# Mutating a minibinder against a DUF1569 domain-containing protein

The target was a DUF1569 domain-containing protein from Chitinophagaceae.

Target sequence: MKVDINKREELNKLFDEITETTTGSWGVMKAQNMIEHLAMIIEHSNGKRTIEQRTTDEEANAIKQKMIYSDMEIPQGLKSPLLPEEAAPFRFSNLDEAKKDLIKQLDDFEMYFKNNPEAKPTQPRMGPLNHNEWIILHNKHLTHHFKQFGVLVAE

Starting binder: MTFKTPEEAFKAVFKLYLDLEKKGVNADELMAFIFMAFNLYDYGEGIDPNATVKTAEEIVEEEEAKQ

Predicted structure:
């Protein structure tokens, strides 16, 4: 089962399953860290924040082809020595406030592209992405973390 | 391998991806790792720049030993 950010009612039911006691099956993030992480990335796709491309165009294209234009899902249980050993500090006072922020960023993402259908906000490793490319990326990214936290069934 | 900066780490892991692809080793997990780890870094959550990453030769040798 996969996230579709365009199916907001179904998505909101998944958000409701995440509580202060929800834990990840791997990694160091608590539930609130995960929600804040997702919101921050969406905020860089909804016109509010910009970031420069940090890759060559060749590198960006290679990553884009695998992450957006292939059937590859982000593997579960991804372990890497480059990942942080400790979770980042919380940015919101509690999980509910973090969820409200994530929902707002998703609403603003929809409005941004409604008002700017040809915009291509930059993803720092993949370069400029259009609306559909961002939807695909957000769907895969949310699906990965919702499986990590047991909100979606890992297959 | 060790790295002094996150961007050195990115270049090394991307080169590792290319080396594995050249050797015919499926590197989809490494590409997913590149995306996930550098999302954290790019958006201010950081990565461990002192981490050790295996070389392509080490990865291939380990996979062959499992066979």

Every structure and effect on binding here was computed rather than measured, with each outcome reflecting how a structure prediction model judged the interface.

## F14Y and Y43D

The first design changed two aromatic residues of the starting binder, our initial reference. Phe14, on helix 1, lay against the target's Glu59, Ala62 and Ile63. Tyr43, on helix 2, sat among the target's Met40, Ile41, His44, Ile51 and Pro124.

The design ranked worse. Tyr14 no longer reached Ile63, and Asp43 gave up the ring's contacts for a salt bridge to target Arg49. Vacating a largely hydrophobic pocket probably hurt, though either mutation could have contributed.

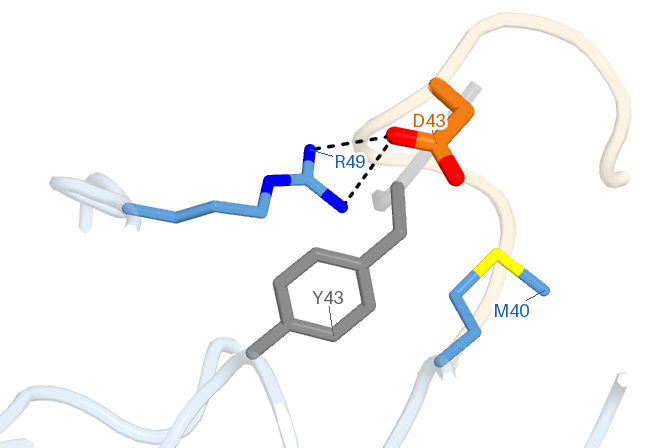
Y43D near target Met40 and Arg49, with the old side chain in gray, the new one in orange and target residues in blue. Throughout, dashed lines are the polar contacts of just the one model drawn; the text follows the consensus of the predictions, so the two can differ.

## K11M and A32K

Binder Lys11, on helix 1, formed a salt bridge with target Glu59. Ala32, on helix 2, nestled against the target's Met72, Ile74 and Pro75.

Predicted affinity was far lower, and the binder could not be placed reliably. A long, charged lysine may have been a poor fit for alanine's nonpolar niche, but the same design also removed the charge that paired with Glu59.

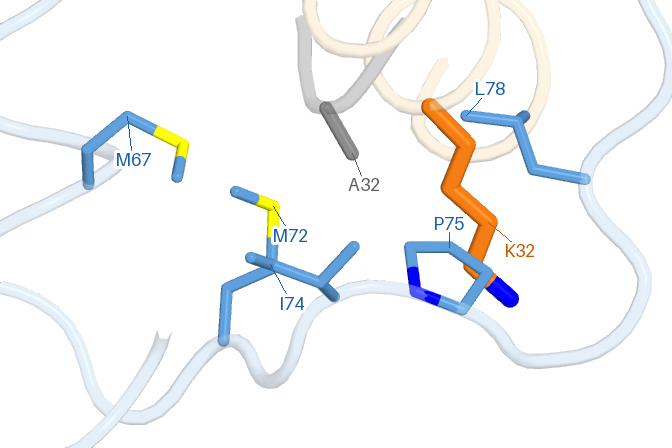
A32K beside target Met72, Ile74 and Pro75.

## F10E and I47V

Phe10, on the binder's first helix, touched target Thr55, Ile63 and Arg125, while Ile47, in a binder loop, only grazed target Leu82. What would you expect from an acid near that arginine?

The pair gave a large predicted loss, with no dependable pose to inspect. A plausible reading is that glutamate could not replace the ring's broad packing surface, although the valine was never tested alone.

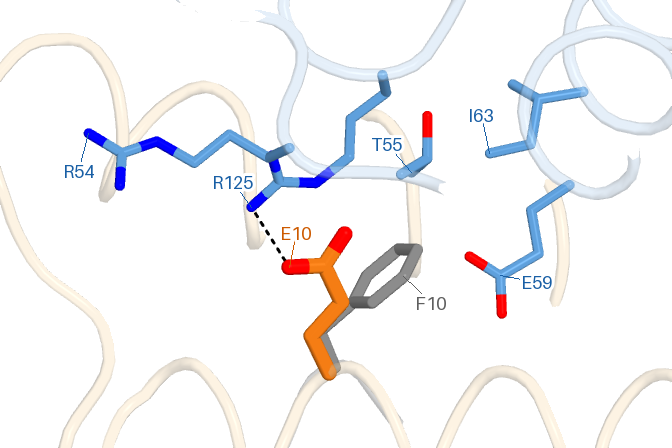
F10E with target Thr55, Ile63 and Arg125.

## Y17R

Next came a single mutation on helix 1, where binder Tyr17 made only glancing contact with target Lys66.

This one ranked far worse, and its placement on the target was uncertain. Arginine may have been repelled by Lys66, or the binder may have needed the tyrosine for its own fold. A faint contact was no guarantee that a position was free to change.

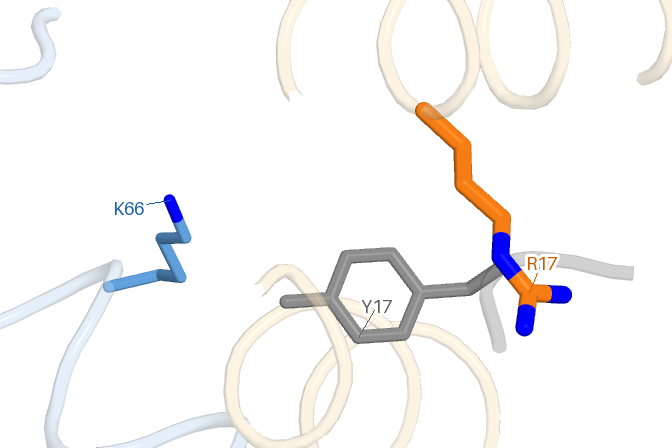
Y17R next to target Lys66.

## N39M and A51K

On helix 2, binder Asn39 made a hydrogen bond to target Gln123. On helix 3, Ala51 rested against the target's Pro81 and Leu82.

The result was a predicted gain, and this design became the reference. Met39 settled against target Ile41 and His141, while Lys51 formed a salt bridge with target Glu85. Binder Met31 also reached target Met67, although some contacts with the target's loops disappeared. New packing and a complementary charge apparently outweighed those losses, but we cannot divide the credit between the mutations.

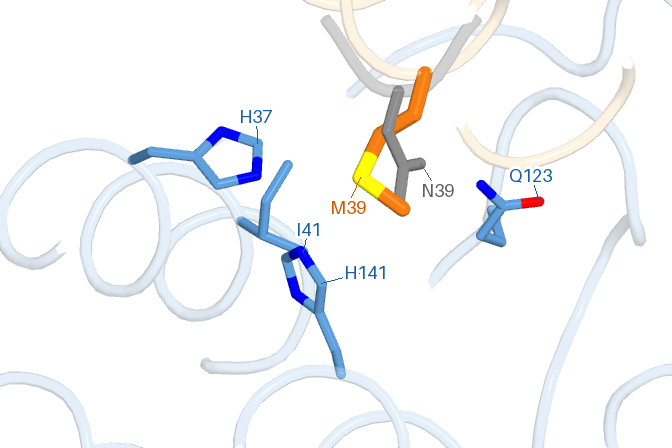
N39M among target His37, Ile41, Gln123 and His141.

## E21D and I34F

Both binder positions were at the margins of the interface. Glu21, on helix 1, brushed target Lys66, and Ile34, on helix 2, brushed target Ile63.

Predicted affinity came out lower. Asp21 had no lasting partner, Phe34 met target Leu82, and the binder shifted, gaining some contacts but separating its Met31 from target Met67. The larger ring may have pushed it into a less favorable position, and the shorter acid had less reach toward Lys66.

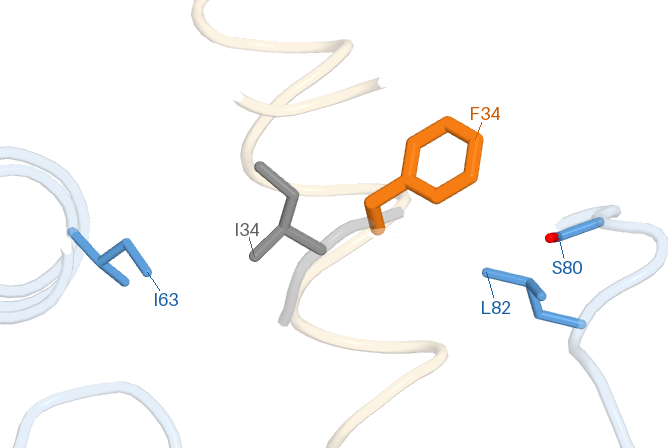
I34F with target Ile63, Ser80 and Leu82.

## E21K and F38L

This design reversed the charge of binder Glu21, near target Lys66. It also put leucine in place of Phe38, which leaned from helix 2 onto target Arg125.

It ranked worse than the reference. Lys21 found no steady contact. Leu38 still touched Arg125, but the pose moved and binder Phe10 came away from target Thr55, Ile63 and Arg125. A flat ring can lie along an arginine, and perhaps that had helped seat this region, though the charge reversal could also have mattered.

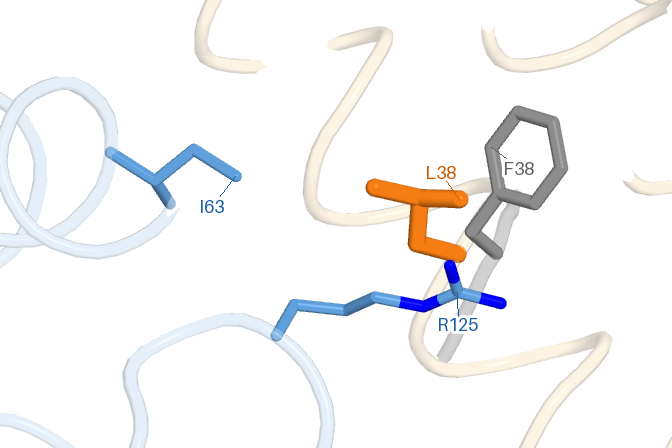
F38L beside target Ile63 and Arg125.

## M31P and I59E

Binder Met31 extended from helix 2 to the target's Ile63, Lys66, Met67 and Met72. Ile59, on the binder's third helix, had no consistent contact with the target.

Here we saw a predicted loss. Pro31 retained only Lys66, and the new glutamate stayed out of the interface. The likely costs were methionine's lost packing and the strain of proline in a helix, with any effect of I59E unresolved.

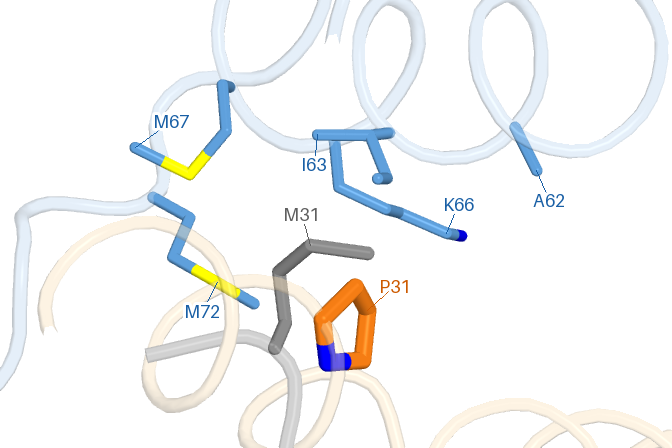
M31P facing target Ile63, Lys66, Met67 and Met72.

## L40P

Now consider another proline in helix 2. This one replaced binder Leu40, which lay against Leu83 and Pro84 in a target loop.

The design ranked better, so L40P joined N39M and A51K in the reference. Pro40 itself only skimmed target Leu82. Elsewhere on the helix, binder Glu29, Ala32 and Phe35 picked up contacts with target Pro75, Met72 and Arg125, respectively. That suggests an indirect benefit, with proline adjusting how the helix met the target.

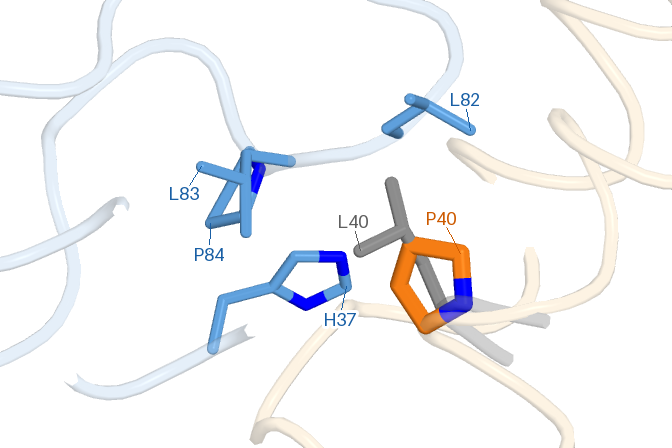
L40P near target Leu82, Leu83 and Pro84.

## K11F

Binder Lys11 both lay along target Glu59 and paired with its charge. In this design it became phenylalanine, with nothing else changed.

The predicted loss was large. Phe11 touched target Thr55 and Glu59, but the salt bridge was gone. Its neighbors suffered too, as Phe10 lost target Thr55 and Phe14 lost target Ala62. Nonpolar bulk seemed a poor substitute for a positive charge beside that acid.

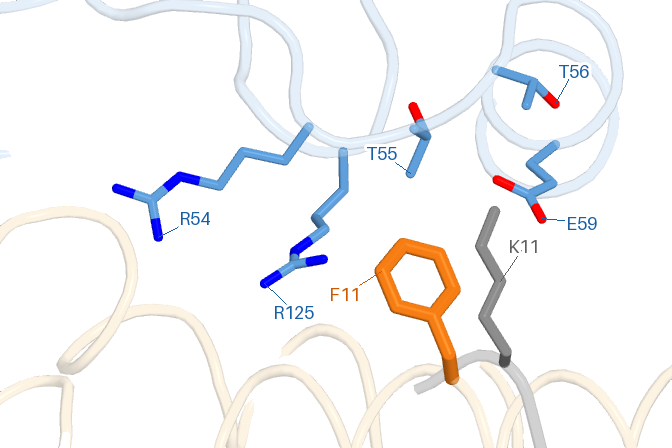
K11F with target Thr55, Thr56 and Glu59.

## K11E and F38G

The same binder lysine, the partner of target Glu59, now became an acid. Meanwhile binder Phe38, resting on target Arg125, lost its side chain.

Predicted affinity was lower. Glu11 sat close to the like charge of Glu59, Gly38 hardly reached Arg125, and binder Phe10 lost target Thr55 and Ile63. Repulsion and lost packing were both plausible causes, though the contacts did not explain why the penalty was milder than for K11F.

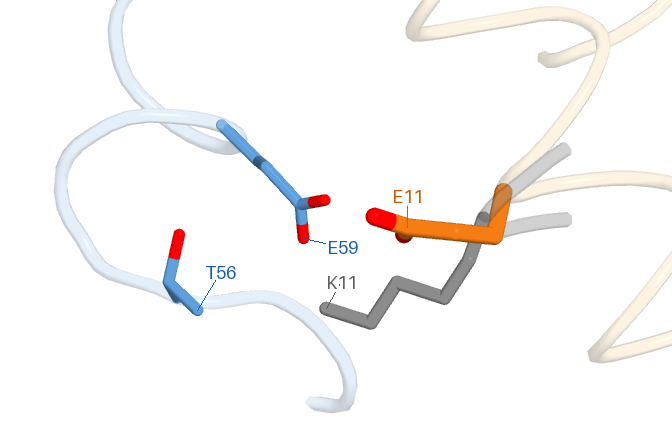
K11E near target Thr56 and Glu59.

## D42Y and Y43F

These binder residues were neighbors on helix 2. Asp42 formed salt bridges with target Arg54 and Arg125. Tyr43 filled the pocket around target Ile41 and, in this reference, hydrogen-bonded to target Gln123.

Together the mutations ranked far worse and left no trustworthy pose. Replacing an acid between two arginines with a bulky neutral ring was a likely cause, but this design alone could not separate that from the missing hydroxyl of Tyr43.

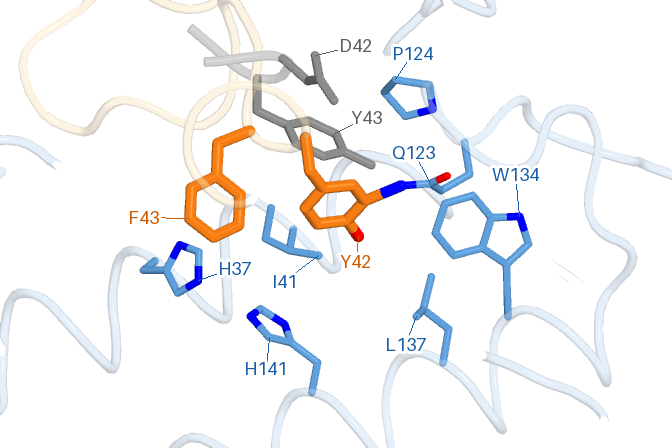
D42Y and Y43F with target Ile41, Gln123 and Pro124.

## E7N and K51N

Two charged binder residues became asparagine. Glu7, on helix 1, had paired with target Arg125, and Lys51 with target Glu85.

That brought a large predicted loss. Asn7 made only faint contact with target Arg54 and Arg125, and Asn51 had no stable partner. A short, neutral amide cannot form a salt bridge, so at least one of these pairings was probably important.

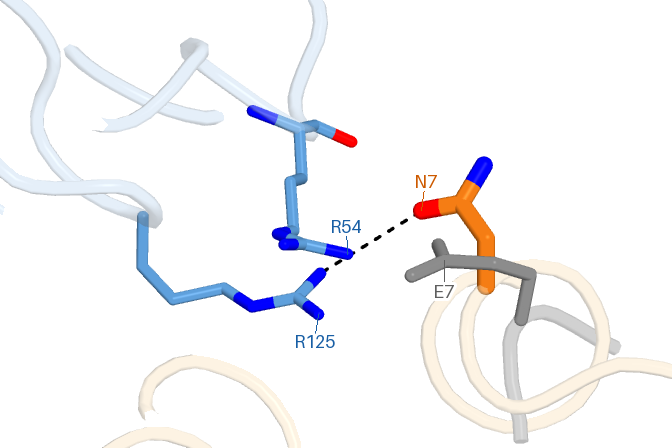
E7N beside target Arg54 and Arg125.

## D28Q

Binder Asp28, on helix 2, touched target Met72 and formed a salt bridge with target Lys66. How would a longer, neutral side chain fare?

Predicted affinity fell far below the reference. Gln28 still touched both target residues, and a few contacts even appeared elsewhere, but the salt bridge vanished. Since this mutation came alone, it pointed to the negative charge as what mattered here.

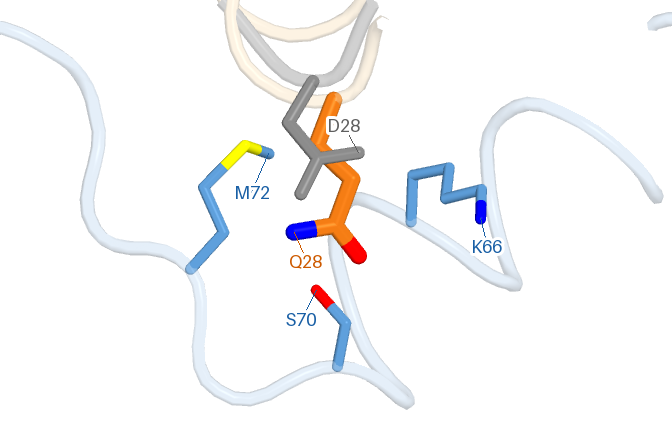
D28Q with target Lys66, Ser70 and Met72.

## F14L and E45D

Both mutations trimmed a binder side chain. Phe14 lay against target Glu59 and Ala62. Glu45, in the loop after helix 2, touched target His37 and Met40 and hydrogen-bonded to the histidine.

The design ranked far worse. Leu14 kept Glu59 and traded Ala62 for target Ile63, while Asp45 kept the hydrogen bond but lost the packing. Smaller side chains may have fitted less snugly, although such modest changes did not fully explain the size of the drop.

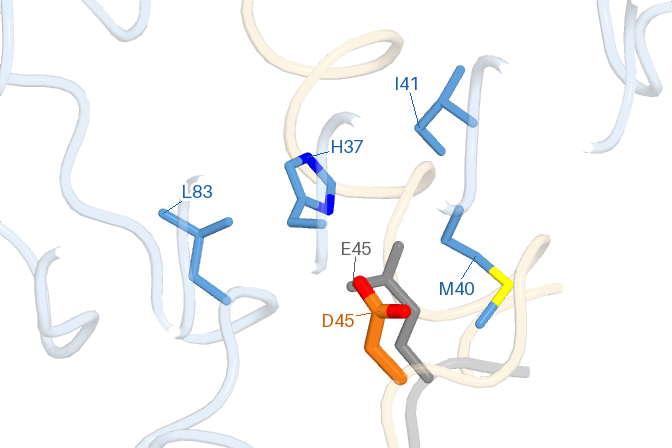
E45D near target His37 and Met40.

## Y43F and G46N

Y43F returned with a different companion. Binder Tyr43 occupied its pocket and hydrogen-bonded to target Gln123, while Gly46, in the binder's loop, had no regular contact with the target.

Predicted affinity was higher, and both mutations entered the reference. Phe43 stayed against target Ile41, His44, Ile51 and Pro124, and Asn46 made a backbone-to-backbone hydrogen bond with target Leu83. Binder Tyr41 also gained a hydrogen bond to target Arg54. The pocket apparently needed the ring more than the hydroxyl, and asparagine may have reshaped the loop, though neither mutation was isolated. In hindsight, D42Y looked the likelier cause of the earlier loss.

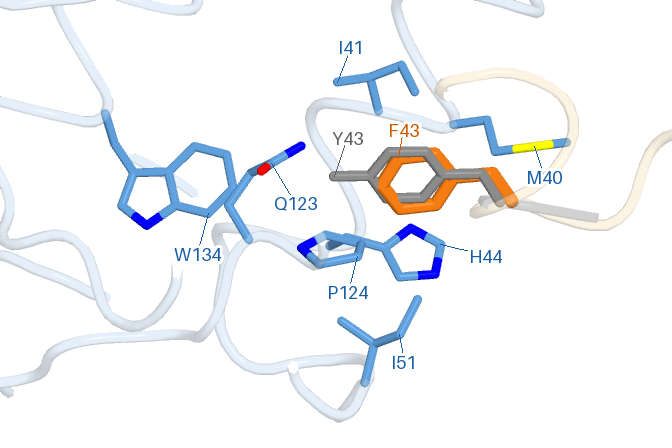
Y43F among target Ile41, His44, Ile51 and Pro124.

## The design with N39M, L40P, Y43F, G46N and A51K

That design was the best overall. With these five mutations it ranked far better than the starting binder, and its interface was predicted with confidence.

Final binder: MTFKTPEEAFKAVFKLYLDLEKKGVNADELMAFIFMAFMPYDFGENIDPNKTVKTAEEIVEEEEAKQ

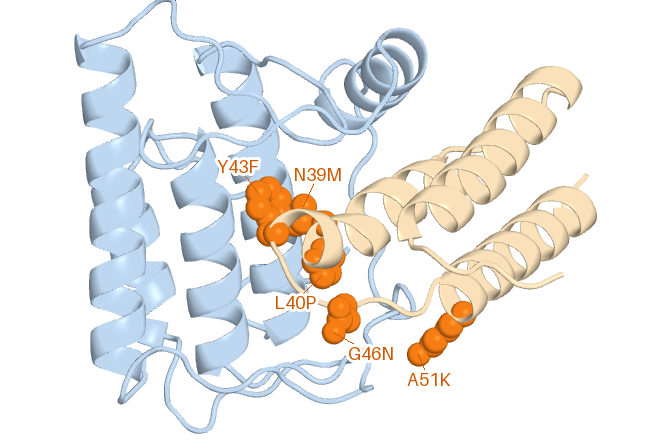
The whole final complex, with the target in pale blue, the binder in pale orange and side chains that differ from the start as orange spheres.

So what does this target want from a binder? The predictions favored a nonpolar core. On helix 1, Phe10 and Phe14 covered the target surface around Glu59, Ala62 and Ile63. On helix 2, Met31, the small Ala32, Phe35 and Met36 met target residues including Ile63, Met67, Met72 and Ile74. Binder Phe38 lay on target Arg125, while a methionine at 39 and an aromatic ring at 43 suited the region around target Ile41.

Around that core, the predictions favored complementary charges: acids at binder positions 7, 28 and 42 for the target's Arg125, Lys66 and Arg54, and lysines at 11 and 51 for its Glu59 and Glu85. They also favored proline at binder position 40, and the best design had backbone hydrogen bonds from its loop to target Pro81 and Leu83.

The changes to avoid, by these predictions, were removing those salt bridges, putting charges into nonpolar sites, shrinking well-packed side chains and placing arginine at binder position 17. The evidence was cleanest at binder positions 11, 17, 28 and 40, where mutations were tested alone.